Biochemist: What are the two sequences?

Structural biologist: The target is a gamma-glutamylcyclotransferase family protein from a Planctomycetota bacterium: MNPNDPLLLFVYGTLKRGERNHPLLMDEKYLGDTGTSPDYLLVDLGPYPGMVEKPLEGFSVQGELFEIPYKLIIELDKIEDAPFLFNLELITLADGSKAFSYLYKQSIEGGRILSEGVWQS

The starting minibinder has 67 residues: MKLFEFKLEFNKRLRKKGEPKLTKEEKELYEKFMELFEEFMEYFEEGDEKFLKDPIYQAVEEFLEKR

Computed backbone of the complex, before any changes:
């Protein structure tokens, strides 16, 4: 395994261009805007959003796709407080392809479901 | 990629158990694993080989089998 080998990261929250944590991805290759398959919920949790799985009953979550080196995951895990607050997991994009994303792993009680699938600060 | 795949599986099972339910020994195992993960990411293709020979590999497998 080479720590510089690329992986695809789908971001939907604070890592998006223009959001507060995007500088962590400033040197990485932006591949474009895309959406997930309709198997997820996007929840506004206040200071940040969370995406959770909702197979067959969810929405398409809109976001941005980046190509990043595997080694960047060490730093991203720290920012996302993985694996307990968020965890890096494989998700399905609208075109059926796979990408990694940080899924929210705590209770969504009290959060607001963003049924249009878009979060911005 | 075995090291990265193992990280994903280990994280998934830690999460299923839940952070409040982890023993001190299990938290220490995770911390040691993550130190090794960071170190072995520096060894490029040899990282997987080094991981499979390290005693931490067996300890993590035993944890995962206990659930």
């Amino acid at each position: 395994m080479n720590p510089n080998d690329p992986l695809l990261l789908f971001v939907y929250g604070t890592l998006k261009r223009g959001e507060r944590n995007h500088p962590l991805l400033m040197d990485e290759k932006y591949l474009g805007d895309t959406g997930t398959s309709p198997d997820y919920l996007l929840v506004d949790l206040g200071p940040y959003p969370g995406m959770v799985e909702k197979p067959l009953e969810g929405f398409s979550v809109q976001g941005e796709l980046f190509e990043i080196p595997y080694k960047l995951i060490i730093e991203l895990d720290k920012i996302e407080d993985a694996p307990f607050l968020f965890n890096l997991e494989l998700i399905t994009l609208a075109d059926g392809s796979k990408a990694f994303s940080y899924l929210y792993k705590q209770s969504i009680e009290g959060g607001r479901i963003l049924s249009e699938g878009v979060w911005q600060s | 990629m075995k090291l990265f795949e193992f990280k994903l599986e280990f994280n998934k099972r830690l999460r299923k158990k839940g952070e409040p339910k982890l023993t001190k020994e299990e938290k220490e195992l995770y911390e040691k694993f993550m130190e090794l993960f960071e170190e072995f990411m520096e060894y490029f293709e040899e990282g997987d080989e080094k991981f499979l020979k390290d005693p931490i590999y067996q300890a993590v497998e035993e944890f995962l089998e206990k659930r």

Biochemist: Where do they meet?

Structural biologist: The binder's first two helices lie against a target helix bearing Tyr70, Ile73, Ile74 and Asp77, and a target loop bearing Pro83 and Phe84. The target's N-terminus flanks one side, its Glu89 and Lys105 the other. All structures and binding changes here are computed, and none is confirmed by measurement. Each variant is compared with the template, the best binder so far.

Biochemist: Would Phe6 to Lys with Lys32 to Glu change how the binder holds the target?

Structural biologist: Yes, the predicted hold is weaker. Neither position, in the first and second helices respectively, has a steady target contact, so contacts don't explain it. The variant has no reliable placement on the target, and the starting design remains the template.

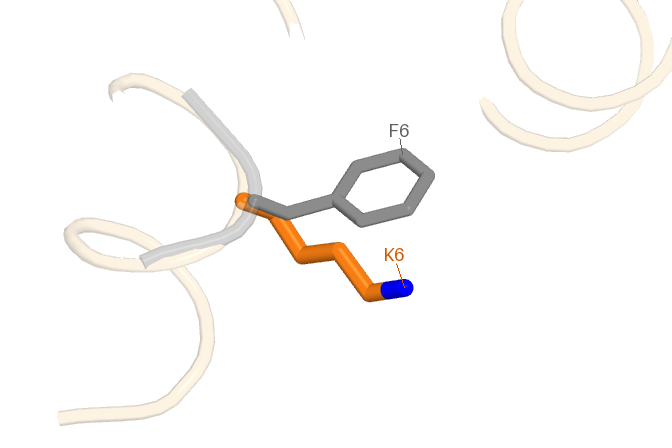
Phe6 to Lys, with the old side chain gray and the new orange; target residues, blue in these close-ups, are too distant to appear. These views use one predicted model apiece and draw its polar contacts as dashes; some don't hold up in repeat predictions, and the text doesn't count them.

Biochemist: Should I expect Glu38 to Met to boost binding?

Structural biologist: No, expect a decline. Glu38, in the second helix, rests against target Ile74. Methionine might seem a natural partner for isoleucine, but the pose becomes uncertain, so the position may prefer a polar tip.

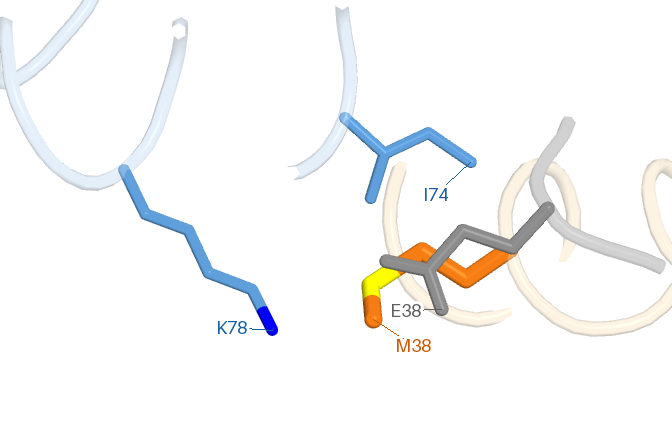
Glu38 to Met, beside target Ile74 and Lys78.

Biochemist: Does Met1 to Trp with Met41 to Tyr disrupt association?

Structural biologist: Yes, in the prediction. The binder's Met1 touches the target's Met1, while Met41 nestles among target Pro3, Tyr70, Lys71 and Ile74. Rigid rings may fit worse than flexible methionines, but without a dependable pose I can't single out either.

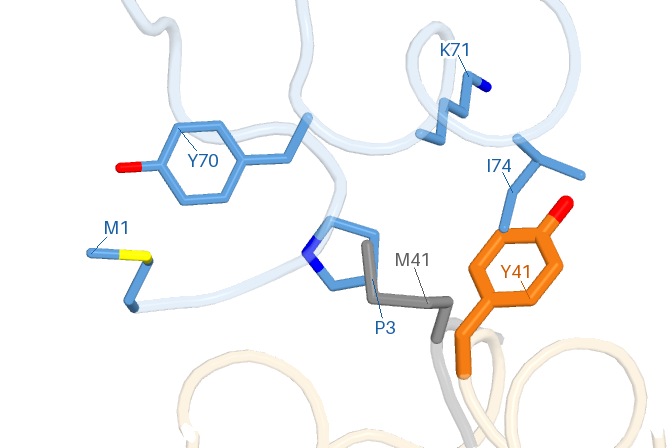
Met41 to Tyr, among target Met1, Pro3, Tyr70, Lys71 and Ile74.

Biochemist: How would you classify Lys7 to Arg: affinity-enhancing, affinity-reducing or neutral?

Structural biologist: Affinity-reducing, as computed. Lys7, in the first helix, forms a salt bridge with target Asp77. Arginine keeps the charge yet yields no clear pose, suggesting that positive charge alone is not enough here.

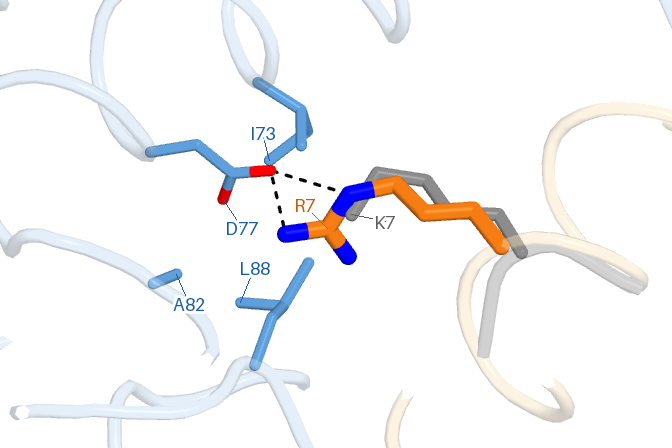
Lys7 to Arg, near target Ile73, Asp77, Ala82 and Leu88.

Biochemist: Would Lys7 to Leu with Leu8 to Tyr bind any differently?

Structural biologist: Yes, more weakly, by prediction. Leucine cannot replace the salt bridge to target Asp77, and tyrosine adds bulk where Leu8 only grazes target Leu88. Either could matter, and the new arrangement is unresolved.

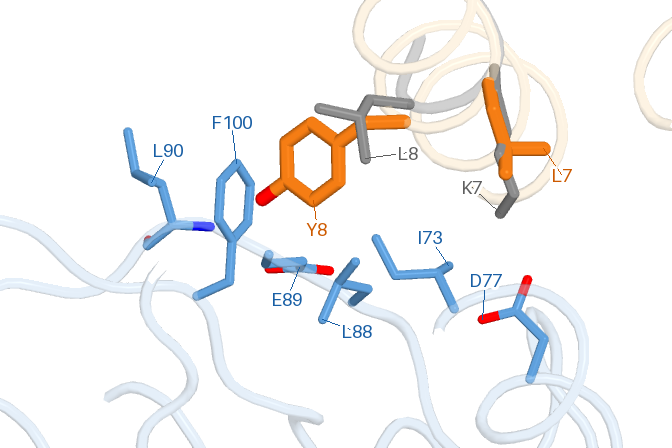
Lys7 to Leu and Leu8 to Tyr, overlaid on the earlier pose near target Ile73, Asp77, Leu88 and Phe100.

Biochemist: Should I expect a boost from Lys7 to Tyr with Glu62 to Lys?

Structural biologist: Yes, a boost is likely. Tyr7 trades the salt bridge for a hydrogen bond to target Asp77 and packs against both that residue and target Ile73. A ring with a hydroxyl plausibly suits this half-greasy, half-polar spot. Position 62, in the fourth helix, has no steady target contact either way, though its contribution can't be separated. Both mutations enter the template.

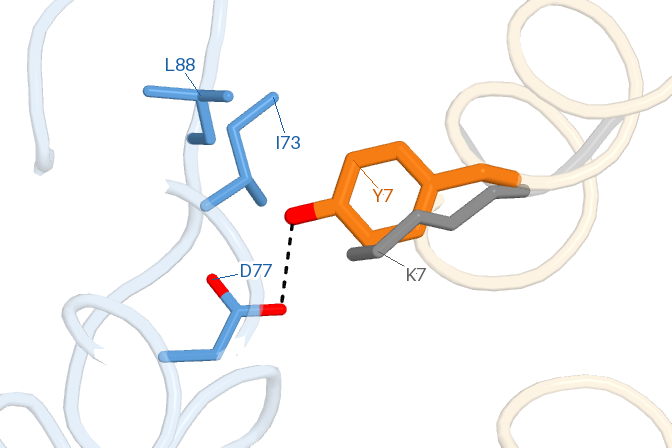
Lys7 to Tyr, with target Ile73, Asp77 and Leu88.

Biochemist: Is association disrupted by Phe4 to Leu with Glu38 to Leu?

Structural biologist: Yes, it is predicted to suffer. Phe4, in the first helix, sits against target Tyr70, Ile73 and Phe100, a hydrophobic cluster that leucine may fill less well. Position 38 also loses its charge beside target Ile74. No trustworthy pose emerges to tell these effects apart.

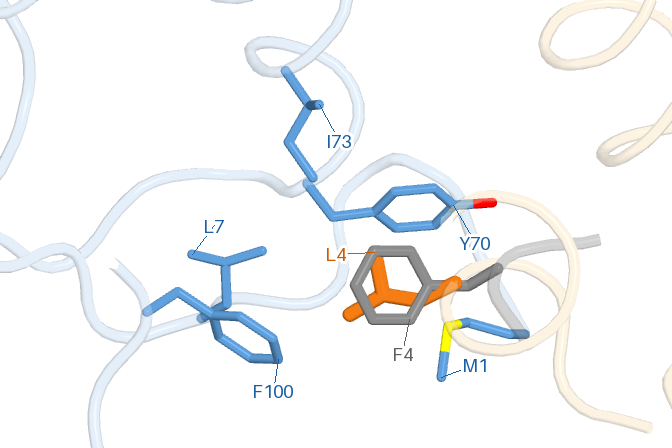
Phe4 to Leu, facing target Met1, Leu7, Tyr70, Ile73 and Phe100.

Biochemist: Classify the variant with Phe4 to Met, Tyr7 to Gln and Met34 to Ser.

Structural biologist: Strongly affinity-reducing in the model, with no settled pose. Both rings that meet target Ile73 disappear, while Met34, in the second helix, only brushes target Ile74. Glutamine can hydrogen-bond but lacks tyrosine's broad face, so lost packing is a plausible cause.

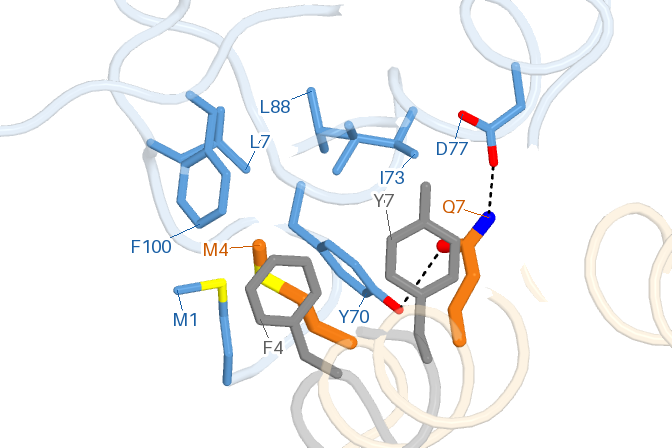
Phe4 to Met and Tyr7 to Gln, near target Tyr70, Ile73, Asp77 and Phe100.

Biochemist: Would Met34 to Phe with Glu38 to Leu make a difference?

Structural biologist: Yes, predicted binding is much weaker. Both add hydrophobic character beside target Ile74, which Met34 skims and Glu38 leans on, and the binder's position becomes doubtful. Target Asp77 and Lys78 are nearby, so this edge may be too polar for them.

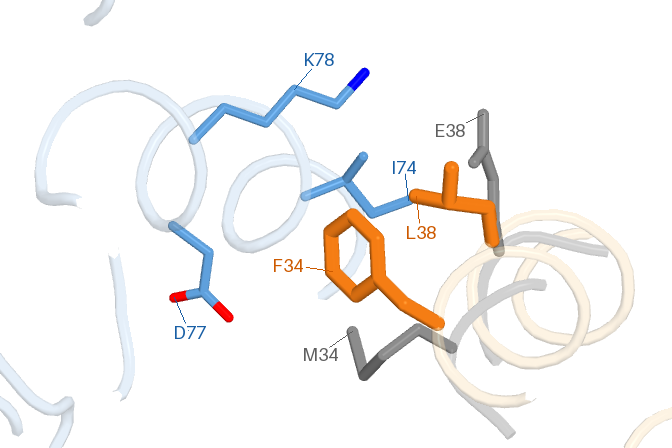
Met34 to Phe and Glu38 to Leu, beside target Ile74, Asp77 and Lys78.

Biochemist: Should Tyr30 to Trp with Phe37 to Gln boost binding?

Structural biologist: No, expect a drop. In the second helix, Trp30 still meets target Pro83, and Gln37 still meets target Ile74 while adding a hydrogen bond to target Tyr70. Glu38 gains a salt bridge to target Lys78, but Phe4 loses target Ile73. The new polar contacts may not repay the lost hydrophobic packing.

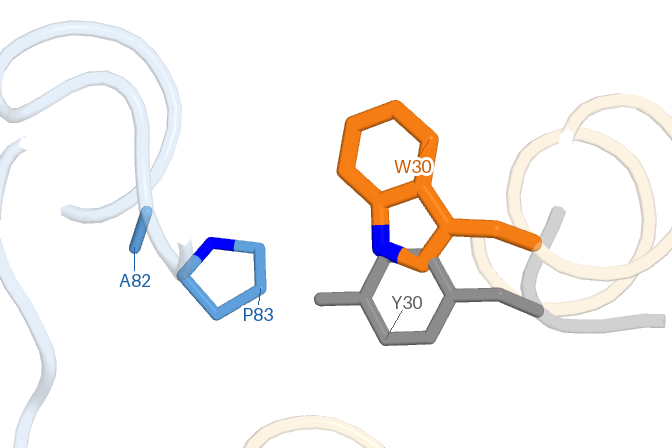
Tyr30 to Trp, next to target Ala82 and Pro83.

Biochemist: Does combining Phe4 to Leu, Arg15 to Tyr and Tyr30 to Phe disrupt association?

Structural biologist: Yes, computed association weakens, and the docking is uncertain. Arg15, in the first helix, touches target Pro83 and Lys105 and forms a salt bridge with target Glu89, which tyrosine cannot keep. Position 4 also shrinks, and position 30 loses its hydroxyl beside target Pro83, so the cause is ambiguous.

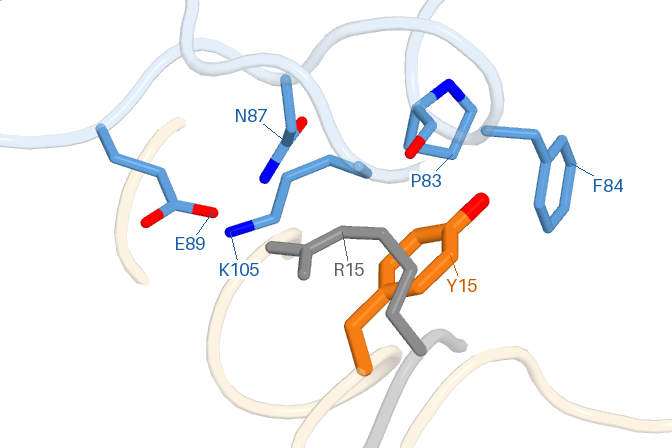
Arg15 to Tyr, overlaid on the earlier pose near target Pro83, Phe84, Asn87, Glu89 and Lys105.

Biochemist: Which class does Leu14 to Lys fall into?

Structural biologist: Affinity-reducing, by prediction. Leu14, in the first helix, lies against target Pro83 and Phe84. The lysine variant finds no convincing pose, probably because those nonpolar rings offer nothing to compensate a charge.

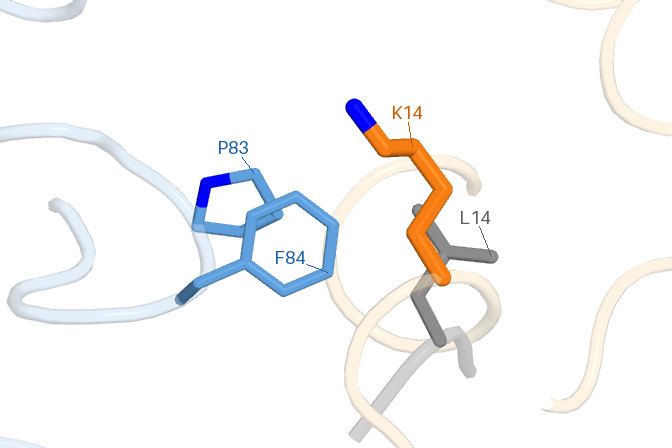
Leu14 to Lys, against target Pro83 and Phe84.

Biochemist: Would Arg15 to Ala bind any differently from the template?

Structural biologist: Yes, much more strongly, as modelled. Alanine still touches target Pro83 and Lys105. The salt bridge to target Glu89 goes, as does some packing of Tyr7 on target Asp77 and Phe44 on target Asn2. But Arg15 also holds a positive charge close to target Lys105, and removing that repulsion with a small side chain may outweigh the losses. This becomes the template.

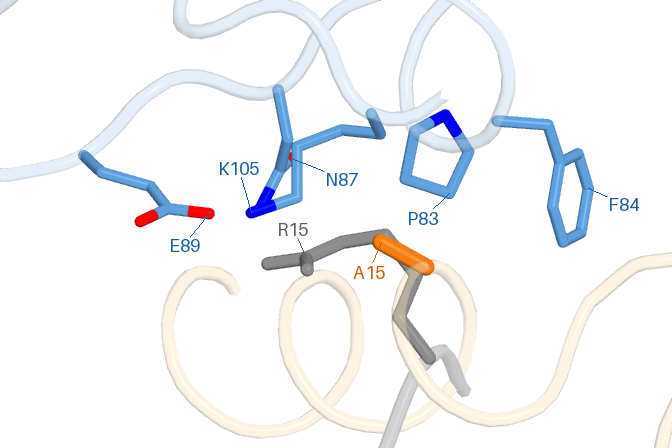
Arg15 to Ala, near target Pro83, Phe84, Asn87, Glu89 and Lys105.

Biochemist: Should I expect Leu14 to Tyr with Phe44 to Tyr to help?

Structural biologist: No, a decline is likely. Tyr14 keeps leucine's contacts with target Pro83 and Phe84. In the loop after the second helix, Phe44 rests on target Pro3, whereas Tyr44 hardly reaches it. That loosening may contribute, though neither mutation is isolated.

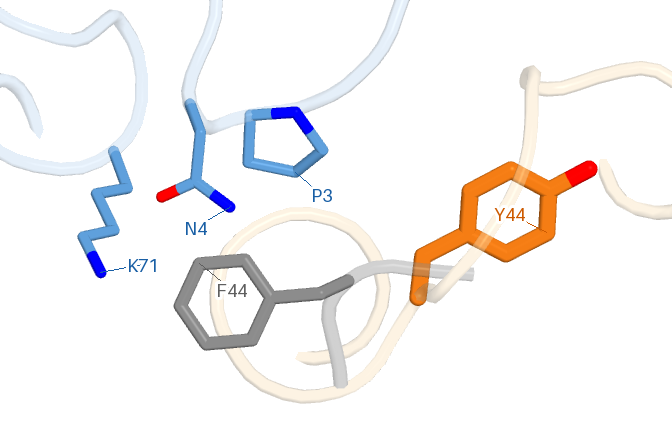
Phe44 to Tyr, near target Pro3, Asn4 and Lys71.

Biochemist: Do Leu22 to Tyr, Phe37 to Tyr and Phe40 to Leu disrupt association?

Structural biologist: Yes, the predicted disruption is large. Tyr22, in a loop, retains target Phe84, Tyr37 retains target Ile74, and Ala15 gains target Asn87. However, Phe40 in the second helix covers target Met1 and Pro3, and leucine makes no steady contact. That is the visible loss, but the added tyrosines could also cost something.

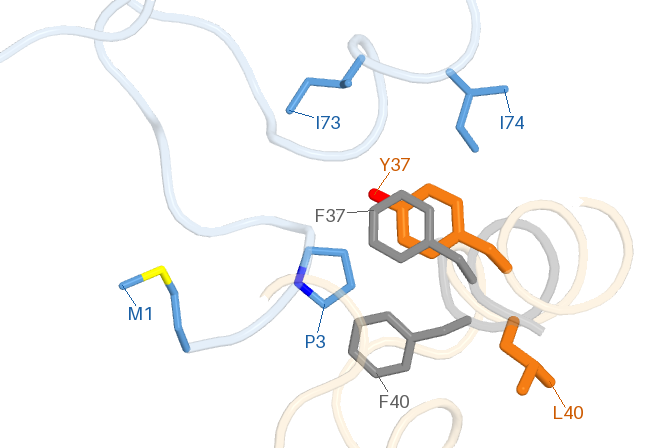
Phe37 to Tyr and Phe40 to Leu, with target Met1, Pro3, Ile73 and Ile74.

Biochemist: Classify Phe4 to Met together with Leu14 to Ile and Glu19 to Val.

Structural biologist: Sharply affinity-reducing, as computed. Met4 keeps target Tyr70, Ile73 and Phe100 but loses target Met1. Ile14 keeps target Pro83 and Phe84, loop residue 19 stays on target Phe84, and Phe44 regains target Asn2. Such modest contact changes don't explain so large a drop.

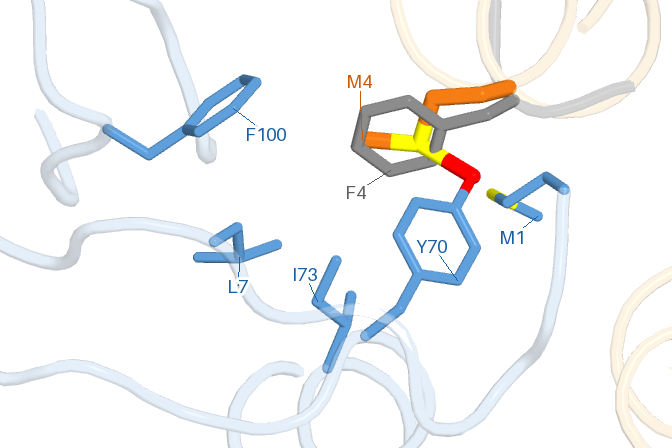
Phe4 to Met, among target Met1, Leu7, Tyr70, Ile73 and Phe100.

Biochemist: Would Phe4 to Glu, Glu19 to Val and Phe44 to Tyr alter binding?

Structural biologist: Yes, it is expected to be far weaker, and no credible pose remains. Glutamate brings a charge to where Phe4 meets target Met1, Tyr70, Ile73 and Phe100, which is probably costly. The other mutations, beside target Phe84 and Pro3, may share responsibility.

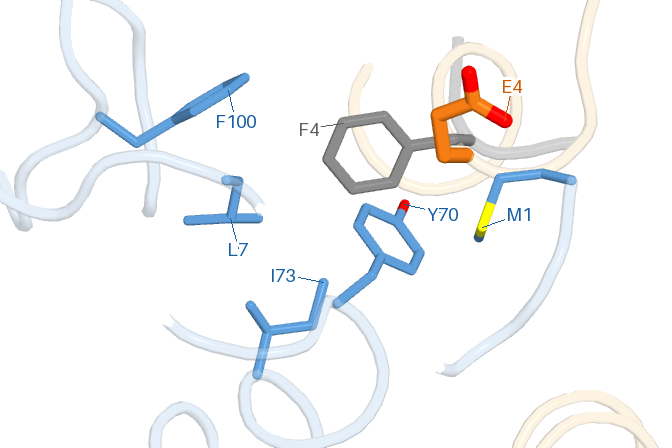
Phe4 to Glu, facing target Met1, Leu7, Tyr70, Ile73 and Phe100.

Biochemist: Should I expect a boost from Tyr30 to His, Phe44 to Gly and Lys50 to Glu?

Structural biologist: Yes, a large one is predicted. His30 keeps target Pro83 and adds target Phe84. Gly44 gives up the ring's packing on target Pro3 and lightly touches the target's first three residues, perhaps letting the backbones approach. Position 50, in the third helix, has no steady target contact before or after.

Elsewhere, Tyr7 gains packing on target Asp77, Ala15 on target Asn87 and Phe37 on target Tyr70, while Leu14 loses target Phe84 and Ala15 loses target Pro83. The credit can't be divided, and all three mutations join the template.

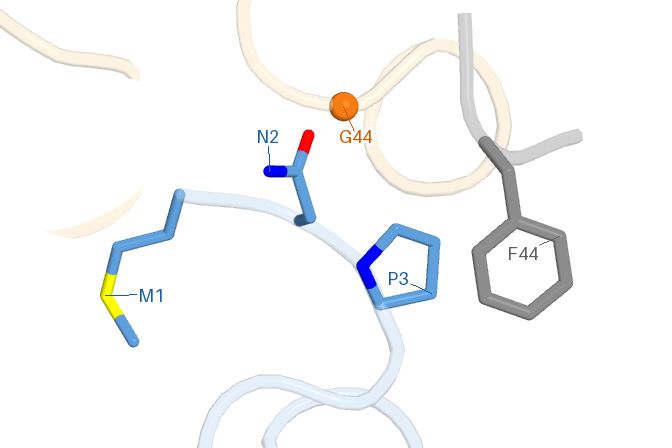
Phe44 to Gly, with the old binder overlaid on the new pose beside target Met1, Asn2 and Pro3.

Biochemist: Does Gly44 to Ala disrupt association?

Structural biologist: Yes, modelled association weakens. Alanine still grazes target Met1 and Pro3, but no longer Asn2. The neighboring binder residue, Glu45, loses its backbone hydrogen bonds with target Met1 and Asn2, and His30 loses target Phe84. Even a methyl group may crowd this approach or restrict the loop's shape, so glycine stays.

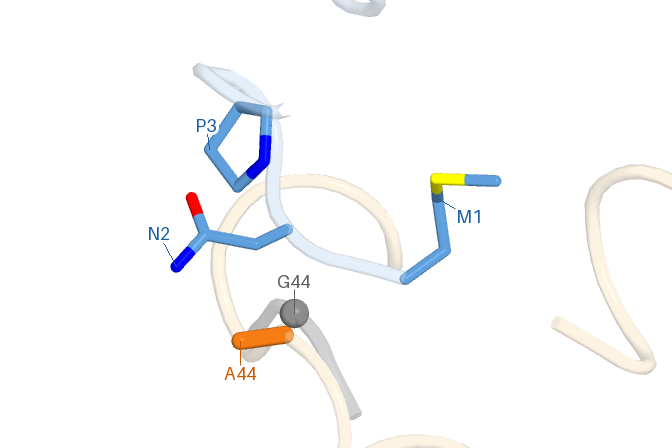
Gly44 to Ala, beside target Met1, Asn2 and Pro3.

Biochemist: Which design is best overall?

Structural biologist: The one carrying Lys7 to Tyr, Arg15 to Ala, Tyr30 to His, Phe44 to Gly, Lys50 to Glu and Glu62 to Lys. It is predicted to bind far better than the start, with a confidently modelled interface: MKLFEFYLEFNKRLAKKGEPKLTKEEKELHEKFMELFEEFMEYGEEGDEEFLKDPIYQAVEKFLEKR

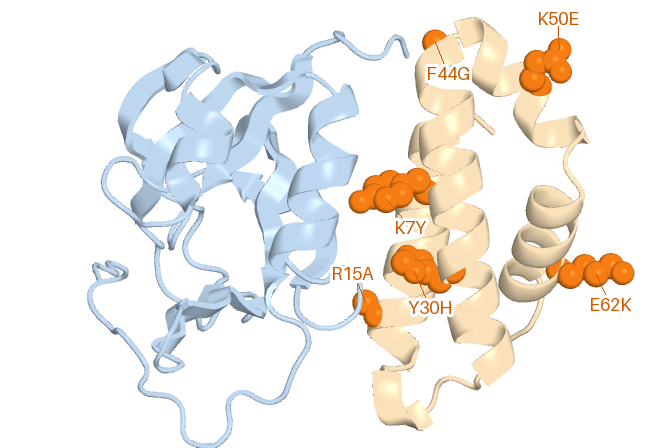
The final complex, with the target pale blue, the binder pale orange and side chains that differ from the start as orange spheres.

Biochemist: So what does this target want from a binder?

Structural biologist: The predictions favor hydrophobic cover for the target's helix: Phe4 against target Tyr70, Ile73 and Phe100, with Phe37 and Met41 over target Tyr70 and Ile74. Tyr7 supplies both a ring for target Ile73 and a hydrogen bond for target Asp77. Around target Pro83 and Phe84, the favored design places Asn11, Leu14, Glu19, Leu22 and His30. Several of these preferences rest on combined mutations, so they are tentative.

Single mutations give clearer support for small, uncharged alanine at binder position 15, near target Lys105, and for glycine at 44. With that glycine, the binder's Glu45 and Asp48 hydrogen-bond to the target's N-terminus.

The predictions argue against replacing the ring at binder position 4, putting positive charge at 14 or 15, making Glu38 hydrophobic, or adding a side chain at 44. They also caution against keeping a salt bridge without checking which charges sit beside it.